The target, mitochondrial 5-demethoxyubiquinone hydroxylase: MTVLRQTTPLDHLLTEAQRALDTVFGNPPANRPYPATDTGEPGMDSAQRRHAAGLMRINHVGEVCAQGLYFGQAAVARDPATREHLLEAAQEETDHLAWCATRLGELDSRPSLFNPLWYAGSYTIGTLAGLRGDGWNLGFVVETERQVEAHLDEHLVDLPAGDLRSRAVIRVMKEDEARHAEHAEQAGARRLPFPIPGAMALASRVMKTIAYRI

The starting design, a 70-residue minibinder: TREEALELAIEFAKANIPFLRLNISISEERIRNGEDVGRVTIARDVYKANLAVFQAFLALFKRLLREERQ

Structure prediction before any mutation:
């Protein structure tokens, strides 16, 4: 059935618009249980709660960016297998997105007001990477996951000591990111040229500065 | 502070607008040259949509910053 194999440019646009709305505003439910379900409430004062919320907001923004990146790469991917890997990775990030949003709500806080910008920027980068080819696509996945893993390690140190619930979430997220990086490397990820990882790290610092506060 | 976050967001949006315009221009040239037209057309349309998003939010952030300073 040839019609079932073909998507029109309008179908692409509507699909991407729906994905953007889901990521930025929809907070779709996780497929897996909230990691902190059986973890007690931390005893934190209001300053500690605001700090934990800032860190979790950064994590939430990171997942928004990851979804934008992967969807942008998938939109222009050449190889159907690579596109499927990217879409699967994006789907698993939905769990992380939902968990971070849940934790932010528990901390009487909210996701970043700037999520539409974070998504749009990362989607653009993903589209650029995807136009280069599948090795580059997978290379961006590996670099993104490595940088996210490093940030999560920093947050495990920087979180208030009593914030066991945020730590439970971050540990599972870190495990998932390591698995995604291994998958991309096994699928043929190319090492990115020197300027690109550095530019990604710089952009991440700007994003974290803004997201921590808003 | 909220004011500082708005100032950074404005600078972020301002930096991204020229980048998006450049990539739109590059994409349109590639399409004219027949280079990877299907995929490049998708990318160009993405850049155009994202440019509109950044422009709208830049205007919004400038308004919010003025209100915050009052």
């Amino acid at each position: 059935m040839t019609v079932l194999r073909q998507t029109t440019p309008l179908d692409h646009l509507l699909t991407e618009a729906q994905r953007a709305l889901d990521t930025v505003f929809g907070n779709p439910p996780a497929n897996r249980p909230y990691p902190a379900t059986d973890t007690g409430e931390p005893g934190m004062d209001s300053a500690q709660r605001r700090h934990a919320a800032g860190l979790m907001r950064i994590n939430h923004v990171g997942e928004v960016c990851a979804q934008g990146l992967y969807f942008g790469q998938a939109a222009v991917a050449r190889d159907p297998a690579t596109r499927e890997h990217l879409l699967e990775a994006a789907q698993e990030e939905t769990d992380h997105l939902a968990w971070c949003a849940t934790r932010l709500g528990e901390l009487d806080s909210r996701p970043s007001l700037f999520n539409p910008l974070w998504y749009a920027g990362s989607y653009t980068i993903g589209t650029l990477a995807g136009l280069r080819g599948d090795g580059w696509n997978l290379g961006f996945v590996v670099e993104t996951e490595r940088q996210v893993e490093a940030h999560l390690d920093e947050h495990l140190v920087d979180l208030p000591a009593g914030d066991l619930r945020s730590r439970a979430v971050i540990r599972v997220m870190k495990e998932d990111e390591a698995r995604h990086a291994e998958h991309a490397e096994q699928a043929g990820a190319r090492r990115l040229p020197f300027p690109i990882p550095g530019a990604m790290a710089l952009a991440s610092r700007v994003m974290k500065t803004i997201a921590y506060r808003i | 502070t909220r004011e500082e976050a708005l100032e950074l967001a404005i600078e972020f949006a301002k930096a991204n607008i020229p980048f998006l315009r450049l990539n739109i221009s590059i994409s349109e040239e590639r399409i004219r040259n027949g280079e990877d037209v299907g995929r490049v057309t998708i990318a160009r349309d993405v850049y155009k949509a994202n440019l509109a998003v950044f422009q709208a939010f830049l205007a919004l952030f400038k308004r919010l910053l003025r209100e915050e300073r009052q």

The site was a largely hydrophobic helical face running from target Pro116 to Leu131. At one end lay target Leu113, Phe114 and the C-terminal stretch from Val206 to Ile214; at the other were His12, Val76 and Arg78. The binder was built from two helices and began without a reliable placement on this surface. All structures were modelled, and their effects on binding were computed rather than measured.

The first trial, p.Phe61Trp in the binder's second helix, was expected to reduce affinity, so the start remained the running best. Tryptophan added bulk and a polar ring nitrogen, but neither design could be placed with confidence, leaving no contacts to explain the difference.

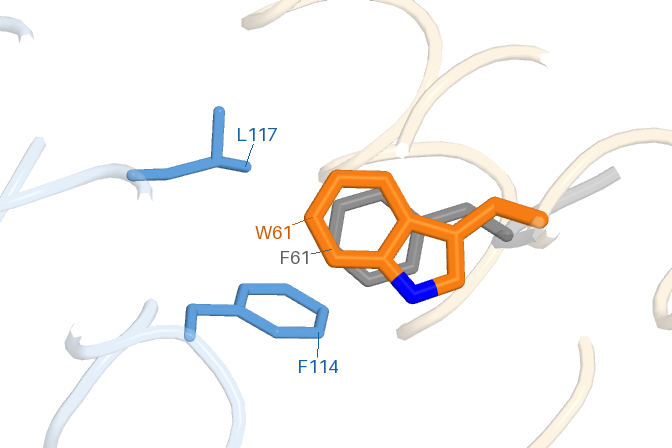
The p.Phe61Trp swap, with the old side chain in gray, the new one in orange, and target Phe114 and Leu117 in blue. Dashes in these pictures mark polar contacts in a single prediction; a bond that most other predictions lack is treated as absent in the text.

With p.Thr1Ser, at the binder's N-terminus, the design was expected to be a stronger binder and became the running best. It now had a credible pose, in which Ser1 grazed target Arg213. Serine kept the hydroxyl and shed a methyl group, though so light a contact did not explain the gain.

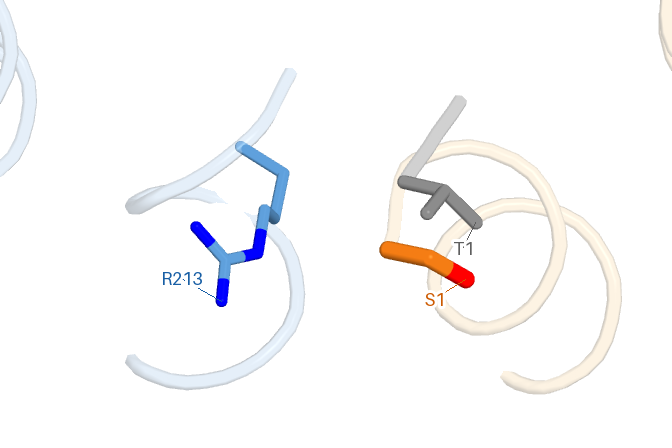
The p.Thr1Ser swap beside target Arg213.

Next, p.Arg2Lys at the start of the first helix was expected to leave affinity about the same, and was not kept. Binder Arg2 had only brushed target Arg213 and Ile214, while lysine found no lasting partner. With the positive charge conserved, there was probably little to lose.

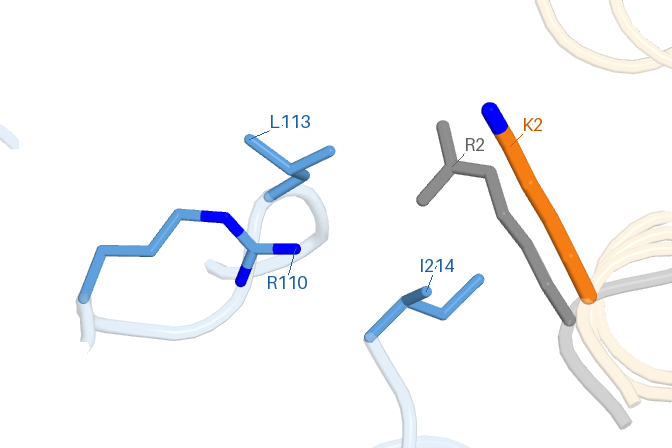
The p.Arg2Lys swap with target Arg110, Leu113 and Ile214.

The pair p.Ala5Tyr/p.Arg39Glu was expected to reduce affinity greatly and was dropped. Binder Ala5, in the first helix, had lain just within reach of target Ile210, Arg213 and Ile214. Binder Arg39, in the second, had hydrogen-bonded to the backbone of target Val76, Gly130 and Leu131. The variant had no dependable pose. Tyrosine may have crowded its neighbours, or glutamate may have suited the backbone carbonyls poorly despite the positive target Arg78 nearby; the trial could not separate these possibilities.

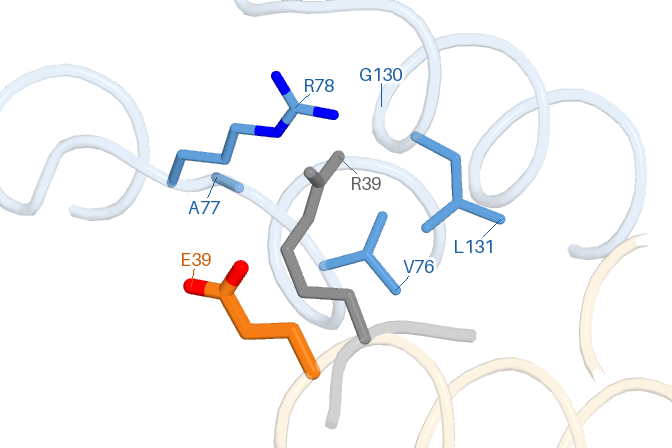
The p.Arg39Glu swap among target Val76, Arg78, Gly130 and Leu131.

Combining p.Phe54Leu/p.Phe61Trp in the second helix gave a design expected to be a much weaker binder, and neither swap was retained. Binder Phe54 had rested on target Leu117, Ala120 and Gly121, and binder Phe61 on Phe114 and Leu117; afterwards the placement became uncertain. Leucine may have covered the shallow alanine and glycine patch less well than a flat ring, but tryptophan had already been unfavorable alone, so leucine's share was unknown.

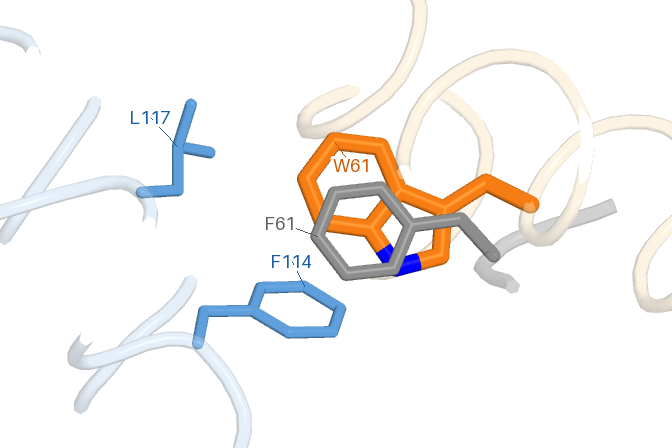
The p.Phe61Trp swap next to target Phe114 and Leu117.

On its own, p.Ala5Lys was expected to reduce affinity sharply, and alanine stayed. Its light contacts with target Ile210, Arg213 and Ile214 gave way to a complex that could not be modelled reliably. A positive charge was plausibly unwelcome between those isoleucines and the positively charged arginine.

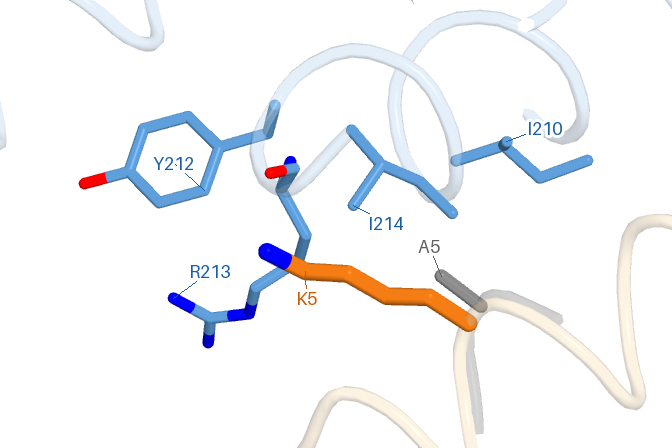
The p.Ala5Lys variant laid onto the earlier design's pose, with target Ile210, Tyr212, Arg213 and Ile214.

A design carrying p.Ser1Tyr/p.Arg2Trp was expected to be a weaker binder and was set aside. Both rings made fuller contact than the residues they replaced, binder Tyr1 with target Arg213 and binder Trp2 with target Leu113 and Ile214. However, binder Leu8 lost its hold on target Val206. The added bulk at the tip may have disturbed the seating of the first helix farther along.

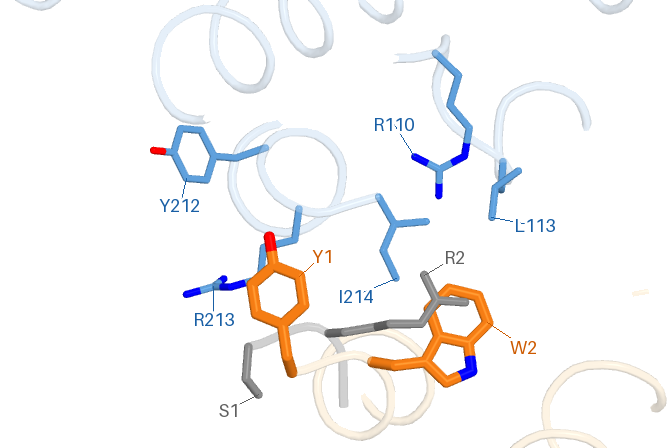
The p.Ser1Tyr/p.Arg2Trp swaps with target Leu113, Arg213 and Ile214.

Little change in affinity was expected from p.Ser1Glu, so serine remained. Glutamate leaned against target Arg213, which serine had only skimmed, but the opposite charges formed no salt bridge in the model. At a chain end that was probably mobile and solvated, the closer approach may have counted for little.

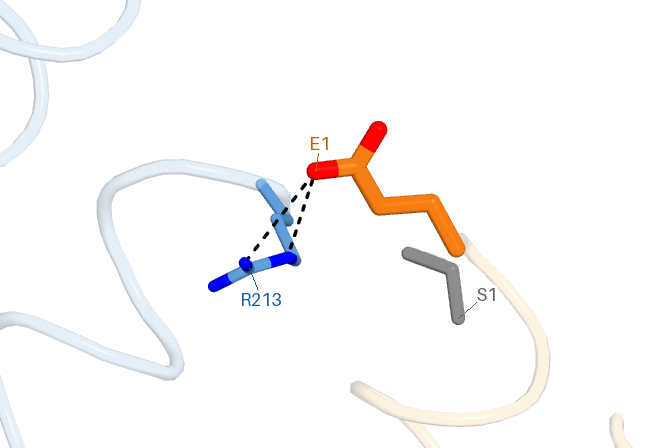
The p.Ser1Glu swap alongside target Arg213.

In the second helix, p.Tyr47Phe was expected to enhance affinity and entered the running best. Both rings lay against target Thr124, Thr127 and Leu128, so the chemical difference was the hydroxyl alone. A likely reading was that phenylalanine preserved the packing while avoiding the cost of taking a polar group out of water.

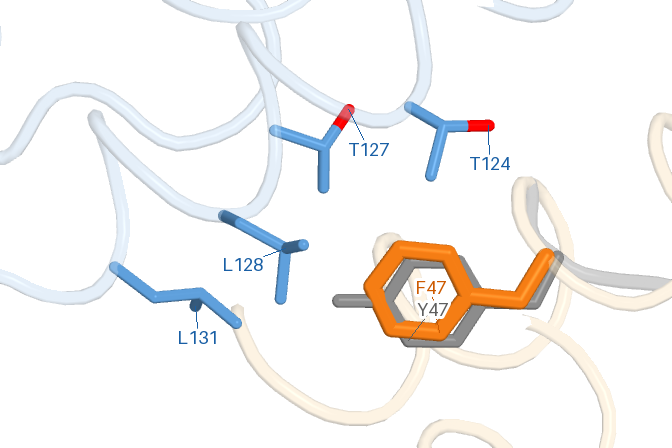
The p.Tyr47Phe swap with target Thr124, Thr127, Leu128 and Leu131.

The trial of p.Asn16Phe/p.Phe57Ser produced a design expected to be a much stronger binder, and both swaps were carried forward. In the first helix, Asn16 had made no persistent contact, whereas Phe16 reached target Gly121, Thr124 and Ile125. In the second, Phe57 had met target Pro116, while the smaller Ser57 met Leu117. The new ring could have filled the space over the glycine, and serine could have relieved crowding, but neither swap was tested alone.

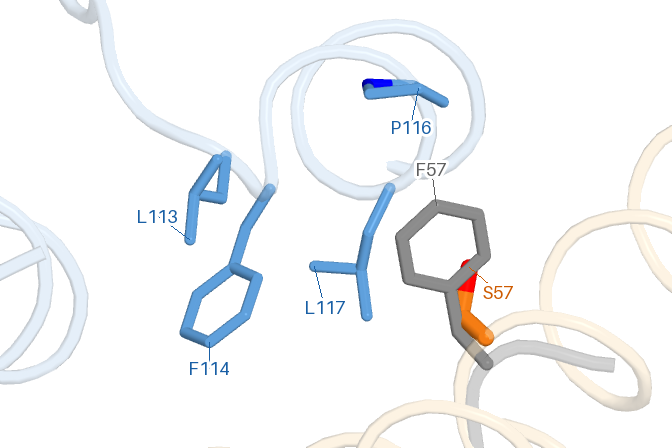
The p.Phe57Ser swap near target Leu113, Phe114, Pro116 and Leu117.

After p.Arg39Leu, affinity was expected to be about the same, and the running best kept arginine. Leucine gave up the hydrogen bonds to the backbone of target Val76, Gly130 and Leu131 and settled against Val76 and Arg78. Removing a positive charge from beside target Arg78 may have offset the lost bonds.

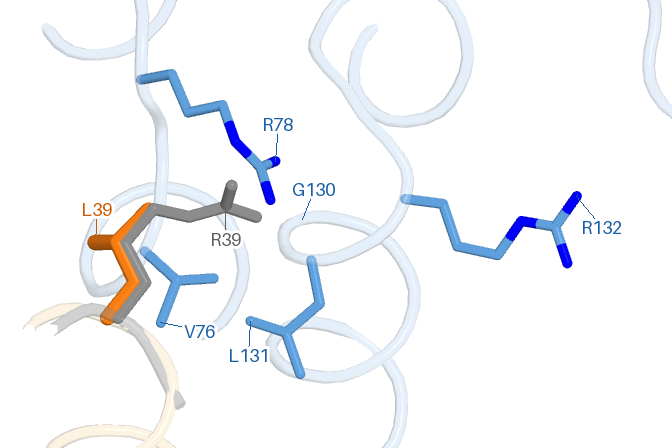
The p.Arg39Leu swap with target Val76, Arg78, Gly130 and Leu131.

The p.Arg39His variant was expected to be a comparable binder and was not adopted. Histidine touched only target Val76, without arginine's backbone hydrogen bonds, while binder Ile42 gained a contact with target His12. This shorter, mostly neutral side chain may likewise have traded bonding for less repulsion.

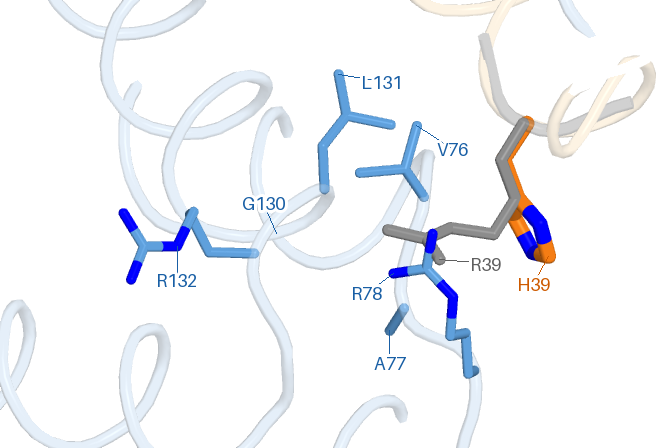
The p.Arg39His swap near target Val76, Ala77, Arg78 and Leu131.

With p.Arg39Ile, affinity was again expected to hold roughly level, and arginine stayed. Isoleucine lay against target Val76 and Arg78 in place of the hydrogen bonds. Elsewhere, binder Val46 met target Thr127, and binder Arg30 came near the like charge of target Arg78. Together, these single swaps suggested that arginine's bonds were dispensable when an uncharged residue covered target Val76.

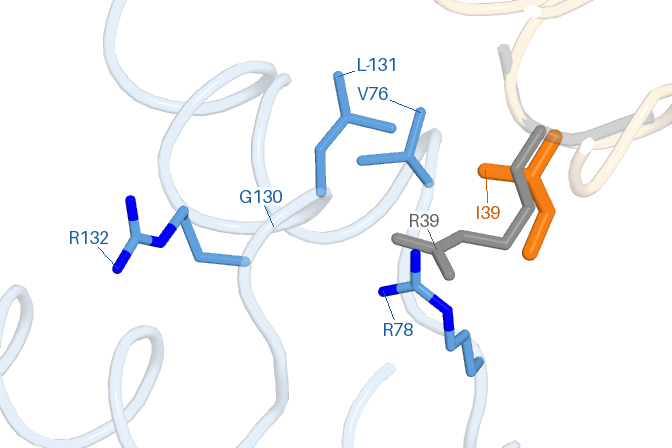
The p.Arg39Ile swap beside target Val76, Arg78, Gly130 and Leu131.

The double swap p.Ala5Met/p.Asn50Met was expected to make little difference to affinity and was not kept. Binder Met5 added target Ile210 to alanine's contacts with Arg213 and Ile214. In the second helix, Met50 lay on target Ala120 and Tyr123, forfeiting asparagine's hydrogen bonds to the Ala120 backbone and Thr124. Binder Val46 gained target Thr127, but binder Arg2 and Leu6 left target Ile214, and binder Leu8 left target Val206. Gains and losses may have cancelled. In this pairing at least, position 5 tolerated a longer, flexible, uncharged side chain.

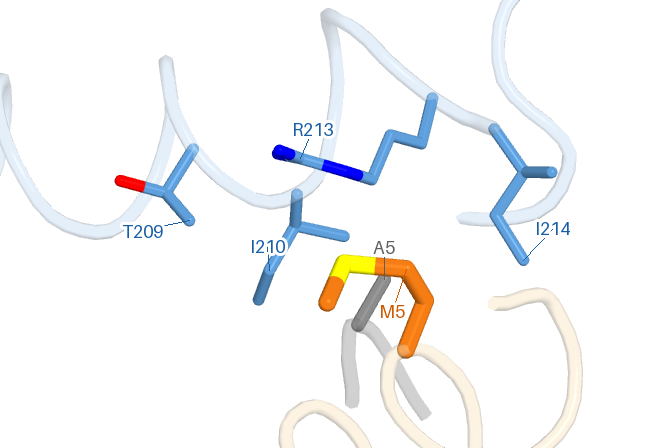
The p.Ala5Met swap with target Thr209, Ile210, Arg213 and Ile214.

In the first helix, p.Phe12Lys was expected to leave binding essentially unchanged, so phenylalanine remained. The ring had rested on target Leu117, whereas lysine reached target Val206. Its hydrocarbon stem may have supplied replacement packing while its charge stayed in water.

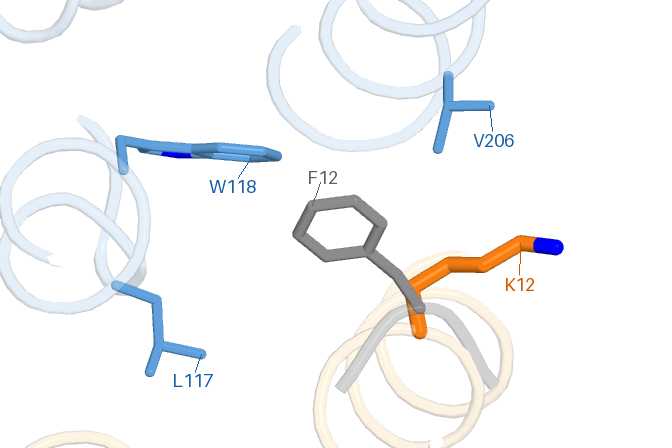
The p.Phe12Lys swap among target Leu117, Trp118 and Val206.

One turn away, p.Ala9Gly was expected to enhance affinity and joined the running best. Alanine had pressed on target Phe114 and Ile210, while glycine only grazed Ile210. Around it the interface shifted: binder Phe12, Ile42 and Ser57 gained target Val206, His12 and Phe114, respectively, while binder Ala5, Leu6 and Phe61 lost target Ile214, Phe114 and Leu117. Glycine usually costs helix stability, but removing the methyl group may have let the binder settle more favorably.

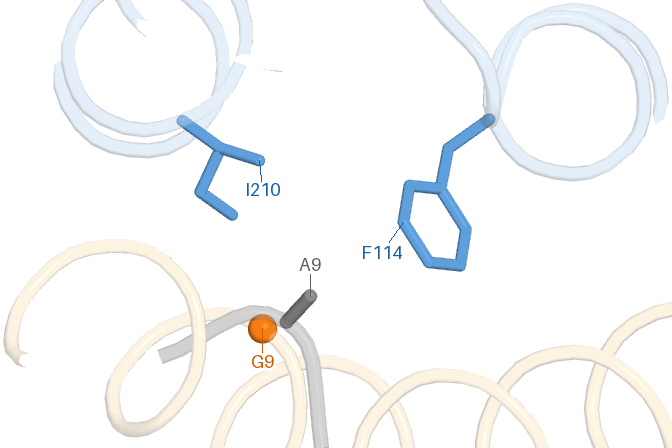
The p.Ala9Gly swap next to target Phe114 and Ile210.

A similarly strong binder was expected from p.Ile42Met in the second helix, and the swap was not retained. Isoleucine had touched target His12 and Val76; methionine kept His12 but exchanged Val76 for target Leu13 and Glu16. The longer side chain apparently traded one patch for another of similar worth.

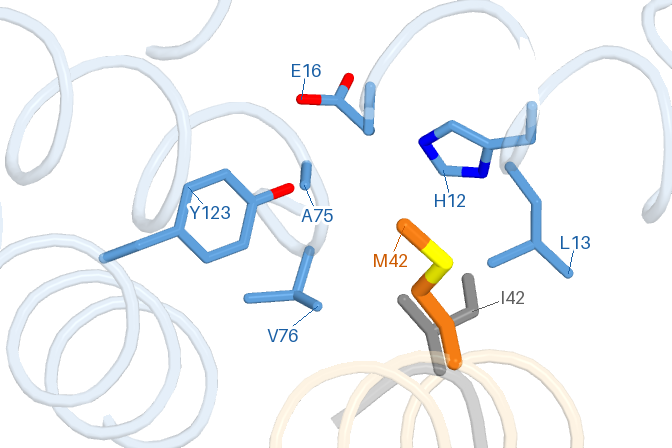
The p.Ile42Met swap with target His12, Leu13, Glu16 and Val76.

The combination p.Asp36Thr/p.Phe61Trp was expected to reduce affinity greatly and was rejected. In the loop between the binder's helices, Asp36 had formed a salt bridge with target Arg78, while threonine had no stable partner. Binder Trp61 kept target Phe114 but exchanged Ile210 for Leu117. Binder Phe12 also lost target Val206, and binder Leu60 lost target Leu113. Both the broken charge pair and the larger ring could have contributed; every trial containing Trp61 had been unfavorable, but Thr36 was never tested alone.

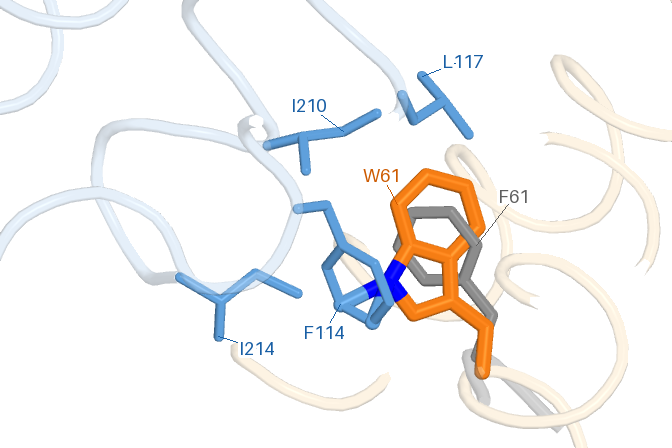
The p.Phe61Trp swap with target Phe114, Leu117, Ile210 and Ile214.

The best design overall carried p.Thr1Ser/p.Ala9Gly/p.Asn16Phe/p.Tyr47Phe/p.Phe57Ser and was expected to be a much stronger binder than the start, with a confidently modelled interface.

Its sequence was: SREEALELGIEFAKAFIPFLRLNISISEERIRNGEDVGRVTIARDVFKANLAVFQASLALFKRLLREERQ

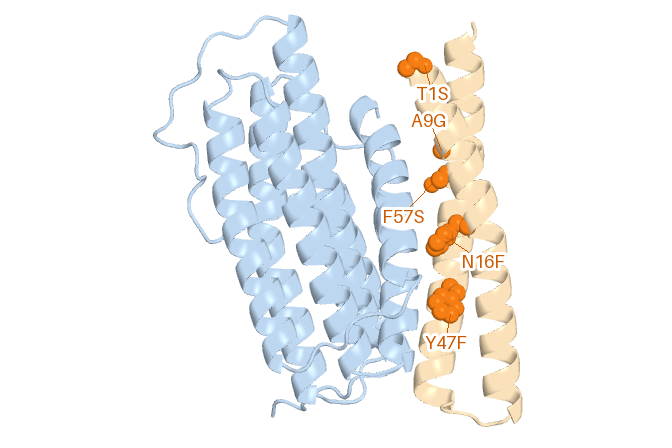
The whole final complex, with the target in pale blue, the binder in pale orange, and side chains that differ from the start as orange spheres.

Against this target, the predictions favored a broad hydrophobic face with bulk in selected places. Binder Phe16, Phe19, Phe47 and Phe54 covered the target helix from Leu117 to Leu128, with phenylalanine preferred to tyrosine at 47. Binder Leu60, Phe61 and Leu64 gathered around target Phe114, and binder Leu8 met target Val206, Thr209 and Ile210. Small residues were favored alongside them: serine at 1, glycine at 9, and serine at 57 when paired with Phe16. Polar links ran from binder Asp36 to target Arg78 and from binder Asn50 to target Ala120 and Thr124, although neither was tested in isolation. Binder position 39 accepted arginine, leucine, histidine or isoleucine, while 12 tolerated lysine and 42 methionine.

The predictions argued against lysine at binder position 5 and tryptophan at 61, each unfavorable alone. They also disfavored, as pairs, large aromatics at 1 and 2, Tyr5 with Glu39, and either Leu54 or Thr36 with Trp61. Overall, they favored nonpolar rings over the target's central helix, with modest bulk where the binder's first helix met target Phe114 and the C-terminal stretch.